# Side-chain substitutions in a minibinder against a Bacillales methyltransferase

The target is a methyltransferase from Bacillales.

Target sequence: MYTTSEICQQFGQILNAKSKVSPTGCSVSLKRSFQAHVQGRKSSSVVPVGVSFEAIDAQGNALNLAEIAILQEEIPRFTEAAARQGLIVSALHNHWLFTEPVLMYLHIQSVEPPLHFAKKMAYCFSMLKSLPVPTNE

Starting binder sequence: NDLEKRIEAGISKGFEMLIAFRRKAKHILKRVPPSDPARIKKLKEKILEAWNRLIVHIVENPLDTDKLAELIDEALAVFEKHAN

A model of the two together, with the target as the first chain:
């Protein structure tokens, strides 16, 4: 039987990033590696990729969530991979206007064991033109 | 069913092998002197390319762990060459 902290450590290993444990769950903070501008100004904060789980139940299932800053041309392959993995795409929208490149934000959810979710997300990330990288935090 | 169980086990084993691969790749990367940043950058790029290809193989061919082991050995041999 693994604790939430032990599962959180493995979650980060699968996602190739540091994980942060909380009383109720686990999160991994990544970012896209390309340069982005909003209204002609450089921004390092508009390309986040967040992956988390919370509330592991007695059967080992958690609520799993992800938010991915994504390029328009990446969406068809990424969403196809997510659907084939049985993940739910819950939202796809913009946050900011007048961006270079055009930025979209995609949301993923599932209820399943968190390590299963992490492996599925690692595969989906392999469909992107550049792998998300750990933040310096 | 038995096939689903075998696929799940294959994916789990594949990710264990991938994590071990990362450990070995980091060890090789540390052998490049910090005074050679171009070689460090090139080797980091090759490691990330291999990491991506290995994940694709793990998920798409979960029952073929022999081929996965071959791909890992081939990638590590390339890294060794670049580190020397």
């Amino acid at each position: 039987m693994y604790t939430t902290s032990e599962i959180c450590q493995q979650f980060g290993q699968i996602l190739n990033a540091k994980s942060k444990v909380s009383p109720t769950g686990c999160s991994v903070s990544l970012k896209r590696s390309f340069q982005a501008h909003v209204q002609g100004r450089k921004s390092s904060s508009v390309v986040p990729v967040g992956v988390s789980f919370e509330a592991i139940d007695a059967q080992g299932n958690a609520l799993n969530l992800a938010e991915i800053a994504i390029l328009q041309e990446e969406i068809p392959r990424f969403t196809e991979a997510a659907a084939r993995q049985g993940l739910i795409v819950s939202a796809l929208h913009n946050h900011w206007l007048f961006t270079e490149p055009v930025l979209m934000y995609l949301h993923i959810q599932s209820v399943e064991p968190p390590l299963h979710f992490a492996k599925k997300m690692a595969y989906c990330f392999s469909m992107l033109k550049s792998l998300p990288v750990p933040t310096n935090e | 069913n038995d096939l689903e169980k075998r696929i799940e086990a294959g994916i789990s084993k594949g990710f264990e092998m991938l994590i071990a691969f990362r450990r070995k790749a980091k060890h090789i990367l540390k052998r490049v002197p910090p005074s050679d940043p171009a070689r460090i950058k090139k080797l980091k790029e090759k490691i990330l390319e291999a990491w991506n290809r290995l994940i694709v193989h793990i998920v798409e061919n979960p029952l073929d762990t022999d081929k996965l082991a071959e791909l890992i050995d081939e990638a590590l041999a390339v890294f060794e060459k670049h580190a020397n």

All structures and changes in binding described here come from computer prediction, and none from laboratory measurement.

## Trial 1: N52K

With N52K in its second helix, the binder is predicted to bind far more tightly. Asn52 rests against the target's Ser126 and Leu131. Lysine keeps the first contact, gives up the second and hydrogen-bonds to the backbone of target Leu128. Its longer reach toward this loop may explain the gain. The variant becomes the template for further substitutions.

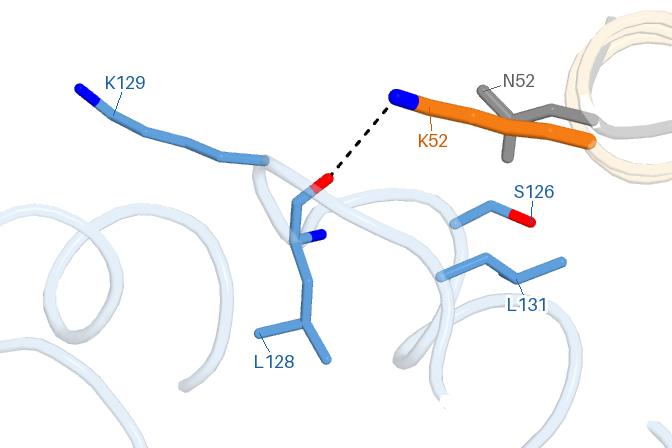
N52K, with the old side chain in gray, the new one in orange and target Ser126, Leu128, Lys129 and Leu131 in blue. Only one of the repeated predictions is pictured each time, with dashes for its possible hydrogen bonds; the text counts only contacts that most of the models share.

## Trial 2: L48D/V56R

The modelled interaction gets stronger with L48D/V56R, and both substitutions join the template. Binder residue 48 stays against target Leu131. Whereas Val56 only grazes the target, arginine lies against its Tyr123 and Met127 and hydrogen-bonds to its Ser126 backbone, despite the nearby positive charge of target Arg77. Binder Lys52 also gains a bond to the target's Lys129 backbone. Neither substitution can be credited alone.

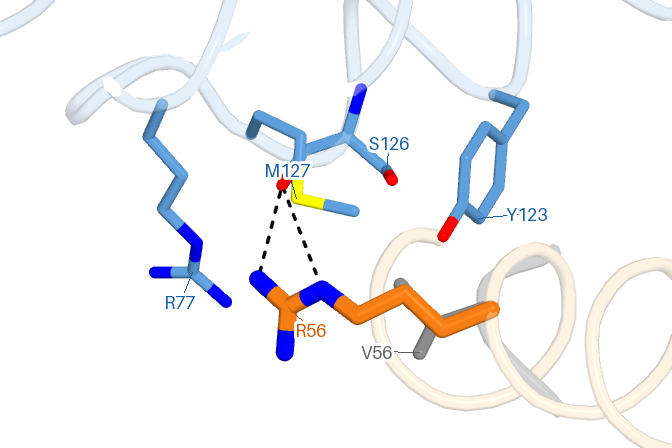
V56R beside target Arg77, Tyr123, Ser126 and Met127.

## Trial 3: R56W

R56W is disfavored by the calculation. Tryptophan retains the contacts with target Tyr123, Met127 and the Ser126 backbone, adds others with Ser126 and removes the charge near Arg77. These contacts do not explain the setback. The template keeps Arg56.

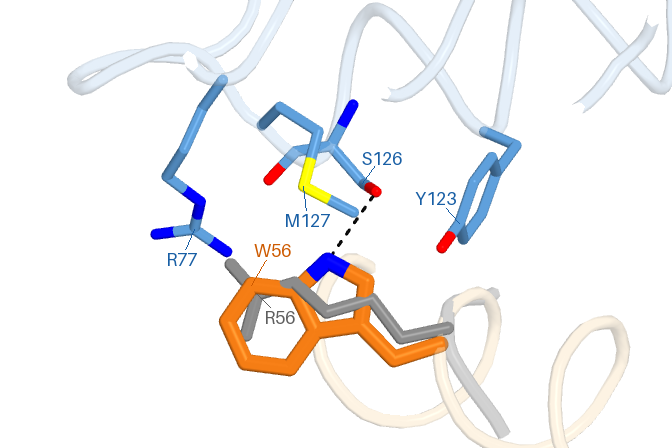
R56W among target Arg77, Tyr123, Ser126 and Met127.

## Trial 4: D48N/V59A

D48N/V59A comes out behind in the prediction and is dropped. Binder residues 48 and 59 still touch target Leu131 and Tyr123, respectively, but binder Glu60 no longer packs against that tyrosine. The small alanine may cover the ring less well, although the charge lost at position 48 could also matter.

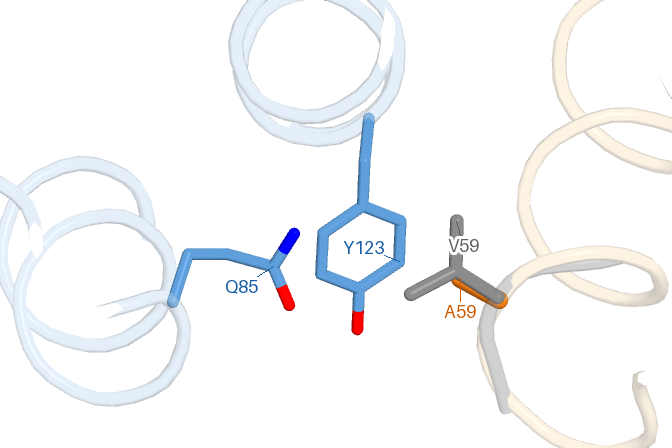
V59A near target Gln85 and Tyr123.

## Trial 5: S12D

S12D, in the first helix, leaves predicted binding about the same. Serine only brushes target Lys119, whereas aspartate forms a salt bridge with it. The cost of stripping water from both charges may offset their attraction. Ser12 stays.

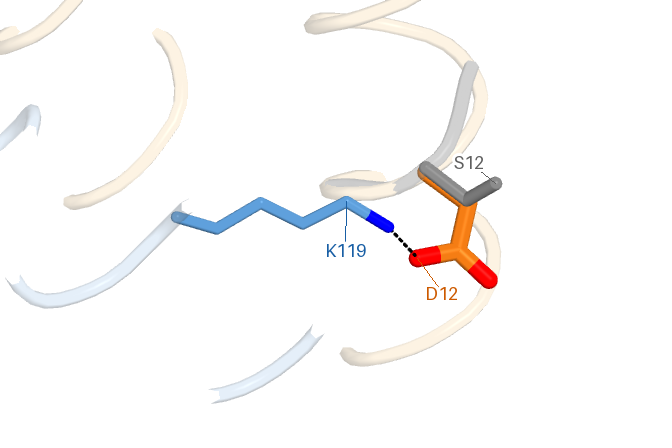
S12D opposite target Lys119.

## Trial 6: W51Q

The W51Q variant is more likely to bind, by the model, and becomes the template. Tryptophan touches target Asn16 and Leu131, glutamine only the latter. Binder Arg22 trades its hydrogen bond to target Asn16 for one to the Ile14 backbone, while binder Asp48 now meets target Ser130 and bonds to the Leu131 backbone. Removing the bulky ring plausibly lets both helices settle against the target's main chain.

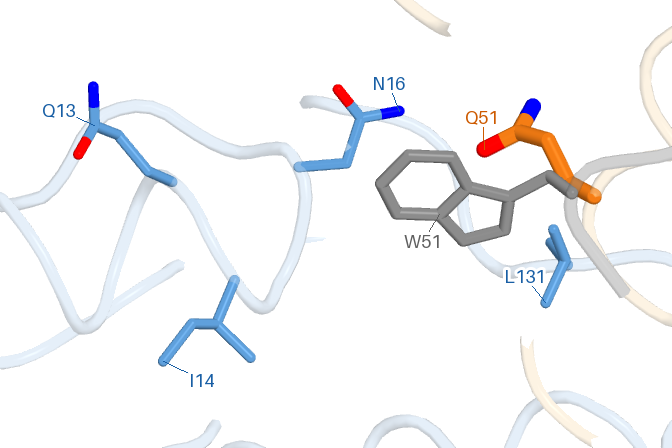
W51Q with target Gln13, Ile14, Asn16 and Leu131.

## Trial 7: E8P

With E8P, the binder is predicted to bind more weakly. Glu8 hydrogen-bonds to target His116, which proline scarcely reaches. The binder shifts, bringing its Ile11 against target Gln10 and Ile14 but breaking the bond its Ser12 now makes to target Lys119. Proline, lacking a backbone NH, may also disturb the first helix. Glu8 is retained.

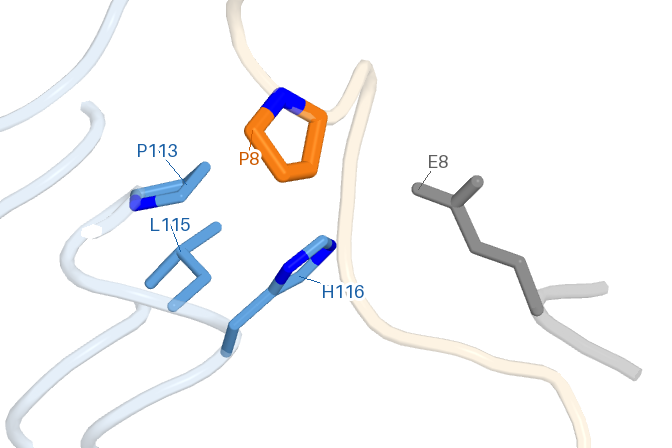
E8P near target Pro113, Leu115 and His116, with the old binder superimposed on the new pose.

## Trial 8: E60D

The calculation is essentially indifferent to E60D. Although one methylene shorter, aspartate both hydrogen-bonds to and packs against target Tyr123, as glutamate does, which suggests that either length serves. The template is unchanged.

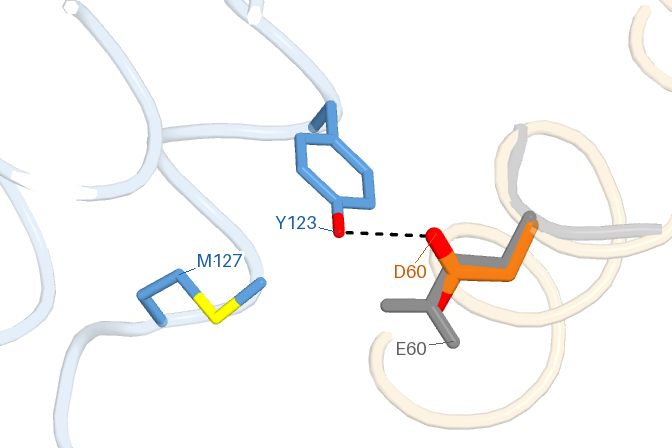
E60D beside target Tyr123 and Met127.

## Trial 9: R56S/E60W

R56S/E60W makes the modelled interaction weaker. Serine loses the arginine's hold on target Tyr123, Ser126 and Met127, and binder Ile55 parts from target Ala122. Binder Trp60 preserves both kinds of contact with Tyr123. The shortened residue 56 is a plausible cause, but the two effects cannot be separated. Neither substitution is kept.

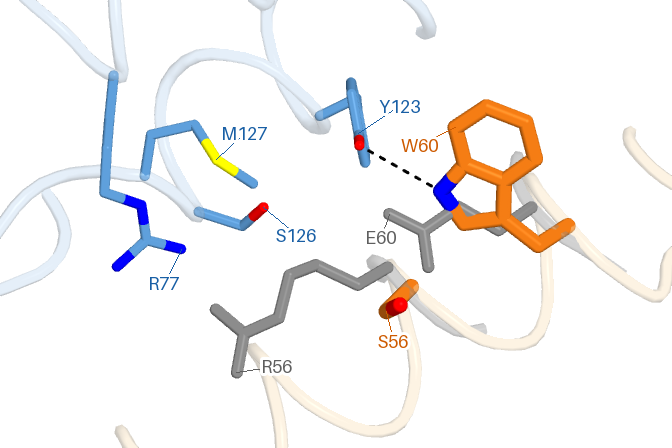
R56S/E60W facing target Arg77, Tyr123, Ser126 and Met127.

## Trial 10: E8K/R22H

By the model, E8K/R22H is far less likely to bind, and it is discarded. In the template, Glu8 bonds to target His116, and Arg22 to the backbone of target Gln13 and Ile14. The variant cannot be placed reliably on the target, so its contacts are unknown. Reversing one charge and shortening the other side chain may release two polar anchors of the first helix at once.

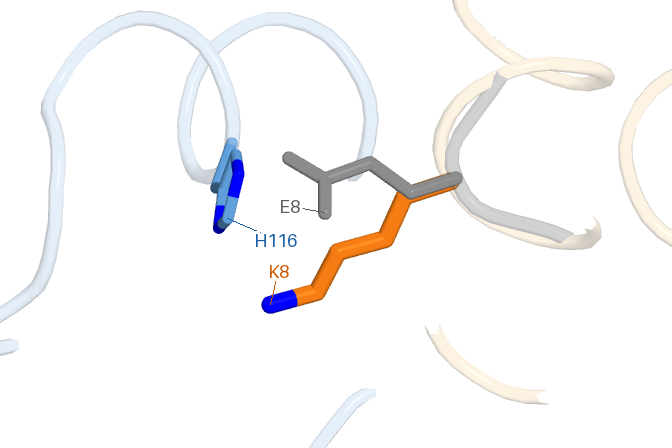
E8K near target His116, with the variant superimposed on the template's pose.

## Trial 11: V59K

The calculation disfavors V59K. Like valine, lysine lies against target Tyr123, and it adds a hydrogen bond to target Gln85, so the contacts offer no clear reason. A compact nonpolar group may simply suit the ring better than a flexible, charged one. Val59 remains.

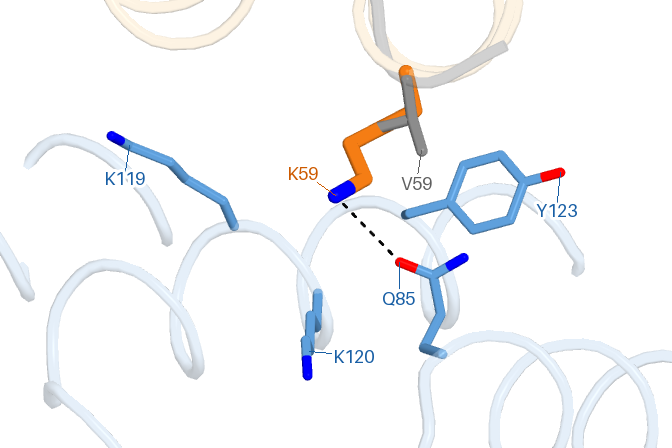
V59K among target Gln85, Lys119, Lys120 and Tyr123.

## Trial 12: S12M

S12M comes out roughly level in the prediction and is not adopted. The serine's hydrogen bond to target Lys119 gives way to a glancing contact from methionine. Together with S12D, this suggests that binder position 12 contributes little.

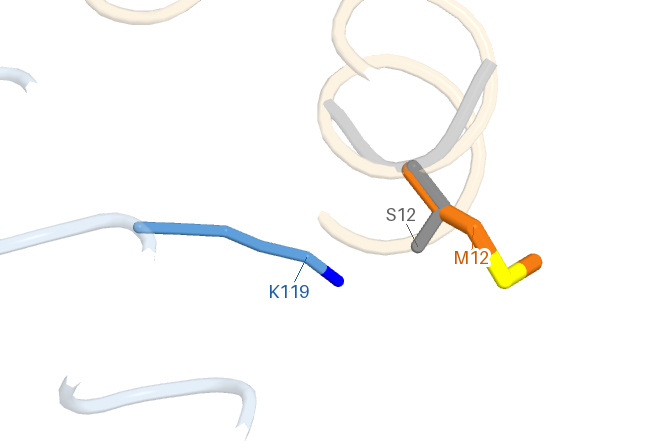
S12M opposite target Lys119.

## Trial 13: K52Q

Predicted binding hardly changes with K52Q. Glutamine stays against target Ser126 and Leu131 but lacks the lysine's bonds to the Leu128 and Lys129 backbone. Neither those bonds nor the positive charge appears essential in this template, so the earlier advantage over asparagine may owe more to length. Lys52 is kept.

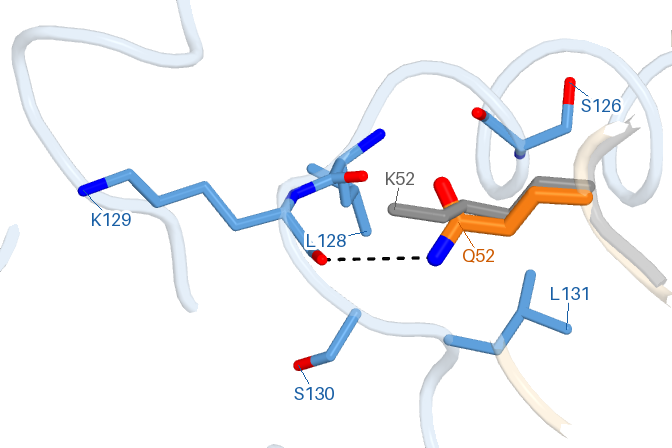
K52Q beside target Ser126 and the loop from Leu128 to Leu131.

## Trial 14: D48S/K52Q

D48S/K52Q is neither favored nor disfavored by the calculation. Serine gives up the aspartate's contact with target Ser130 and its bond to the Leu131 backbone. Binder Gln52 now touches Ser130 and bonds to the backbone of target Ser126 and Leu128, perhaps compensating. The template stands.

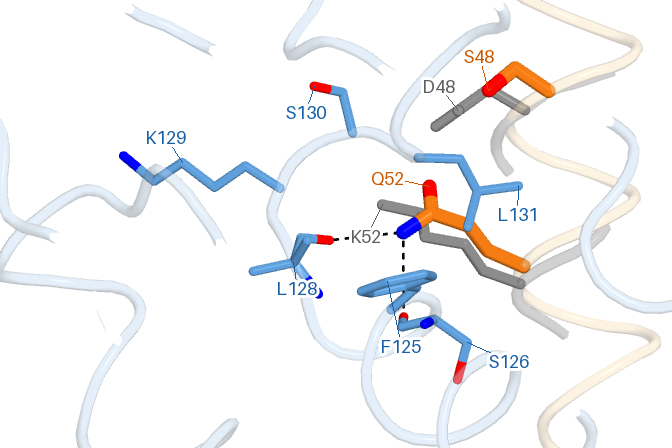
D48S/K52Q with target Phe125, Ser126 and the loop from Leu128 to Leu131.

## Trial 15: F15L

The F15L variant is predicted to bind more weakly. Phenylalanine spans target Ile14, Lys119 and Ala122, whereas leucine reaches only Lys119, and binder Ser12 loses its bond to that lysine. The smaller side chain probably underfills this largely nonpolar patch. Phe15 stays.

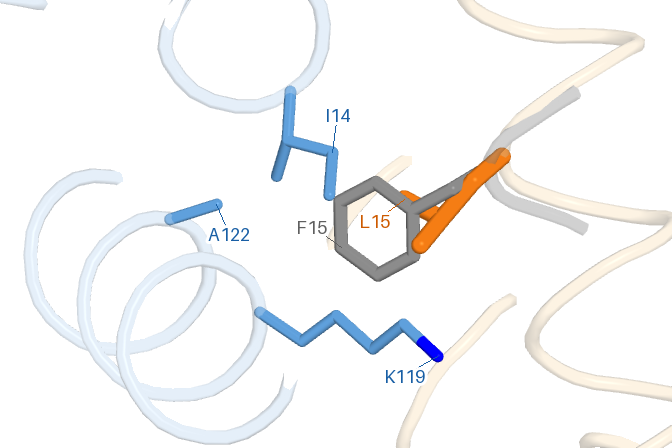
F15L with target Ile14, Lys119 and Ala122.

## Trial 16: F15Y/D48K

F15Y/D48K falls far behind in the prediction and is set aside. Tyrosine keeps the phenylalanine's contacts and adds a hydrogen bond to the target's Lys119 backbone. Binder Lys48 loses the aspartate's backbone bond and only skims target Leu131 and Val133. Burying a hydroxyl, reversing the charge beside the loop, or both could be responsible.

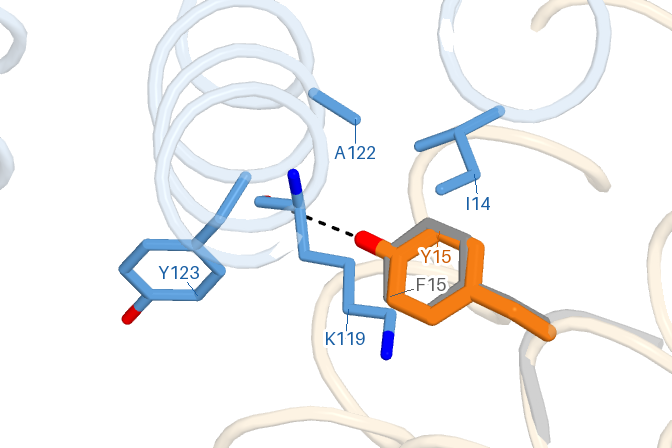
F15Y among target Ile14, Lys119, Ala122 and Tyr123.

## The resulting design and the target's preferences

The best design of the series carries L48D/W51Q/N52K/V56R and is predicted to bind far more tightly than the starting binder.

Final binder sequence: NDLEKRIEAGISKGFEMLIAFRRKAKHILKRVPPSDPARIKKLKEKIDEAQKRLIRHIVENPLDTDKLAELIDEALAVFEKHAN

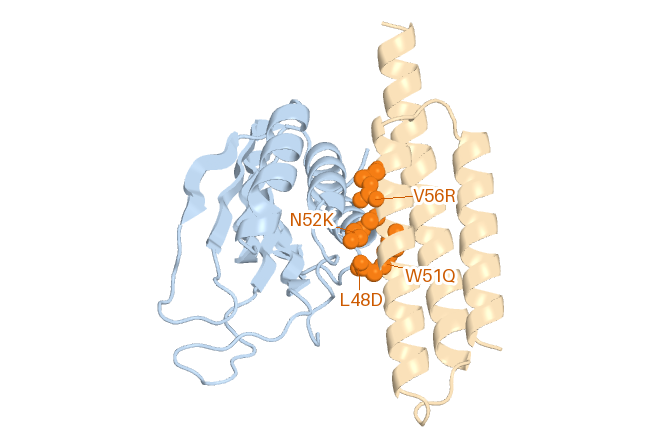
The final complex, with the target in pale blue, the binder in pale orange and the substituted side chains as orange spheres.

On the binder's first helix, the predictions favor phenylalanine at position 15, covering target Ile14, Lys119 and Ala122. Long polar side chains flank it: Glu8 for target His116, and Arg22 for the backbone of target Gln13 and Ile14.

On the second helix, they favor surrounding target Tyr123 with nonpolar Ile55 and Val59, an arginine at 56 and either acidic residue at 60. Facing the target's loop from Leu128 to Leu131, they prefer glutamine to tryptophan at 51 and a long polar residue, lysine or glutamine, at 52. Position 48 accepts aspartate, or serine alongside Gln52.

The calculation disfavors proline at binder position 8, leucine at 15, tryptophan at 56 and lysine at 59, and most strongly the pairs E8K/R22H and F15Y/D48K. An added hydrogen bond or salt bridge does not by itself ensure tighter predicted binding.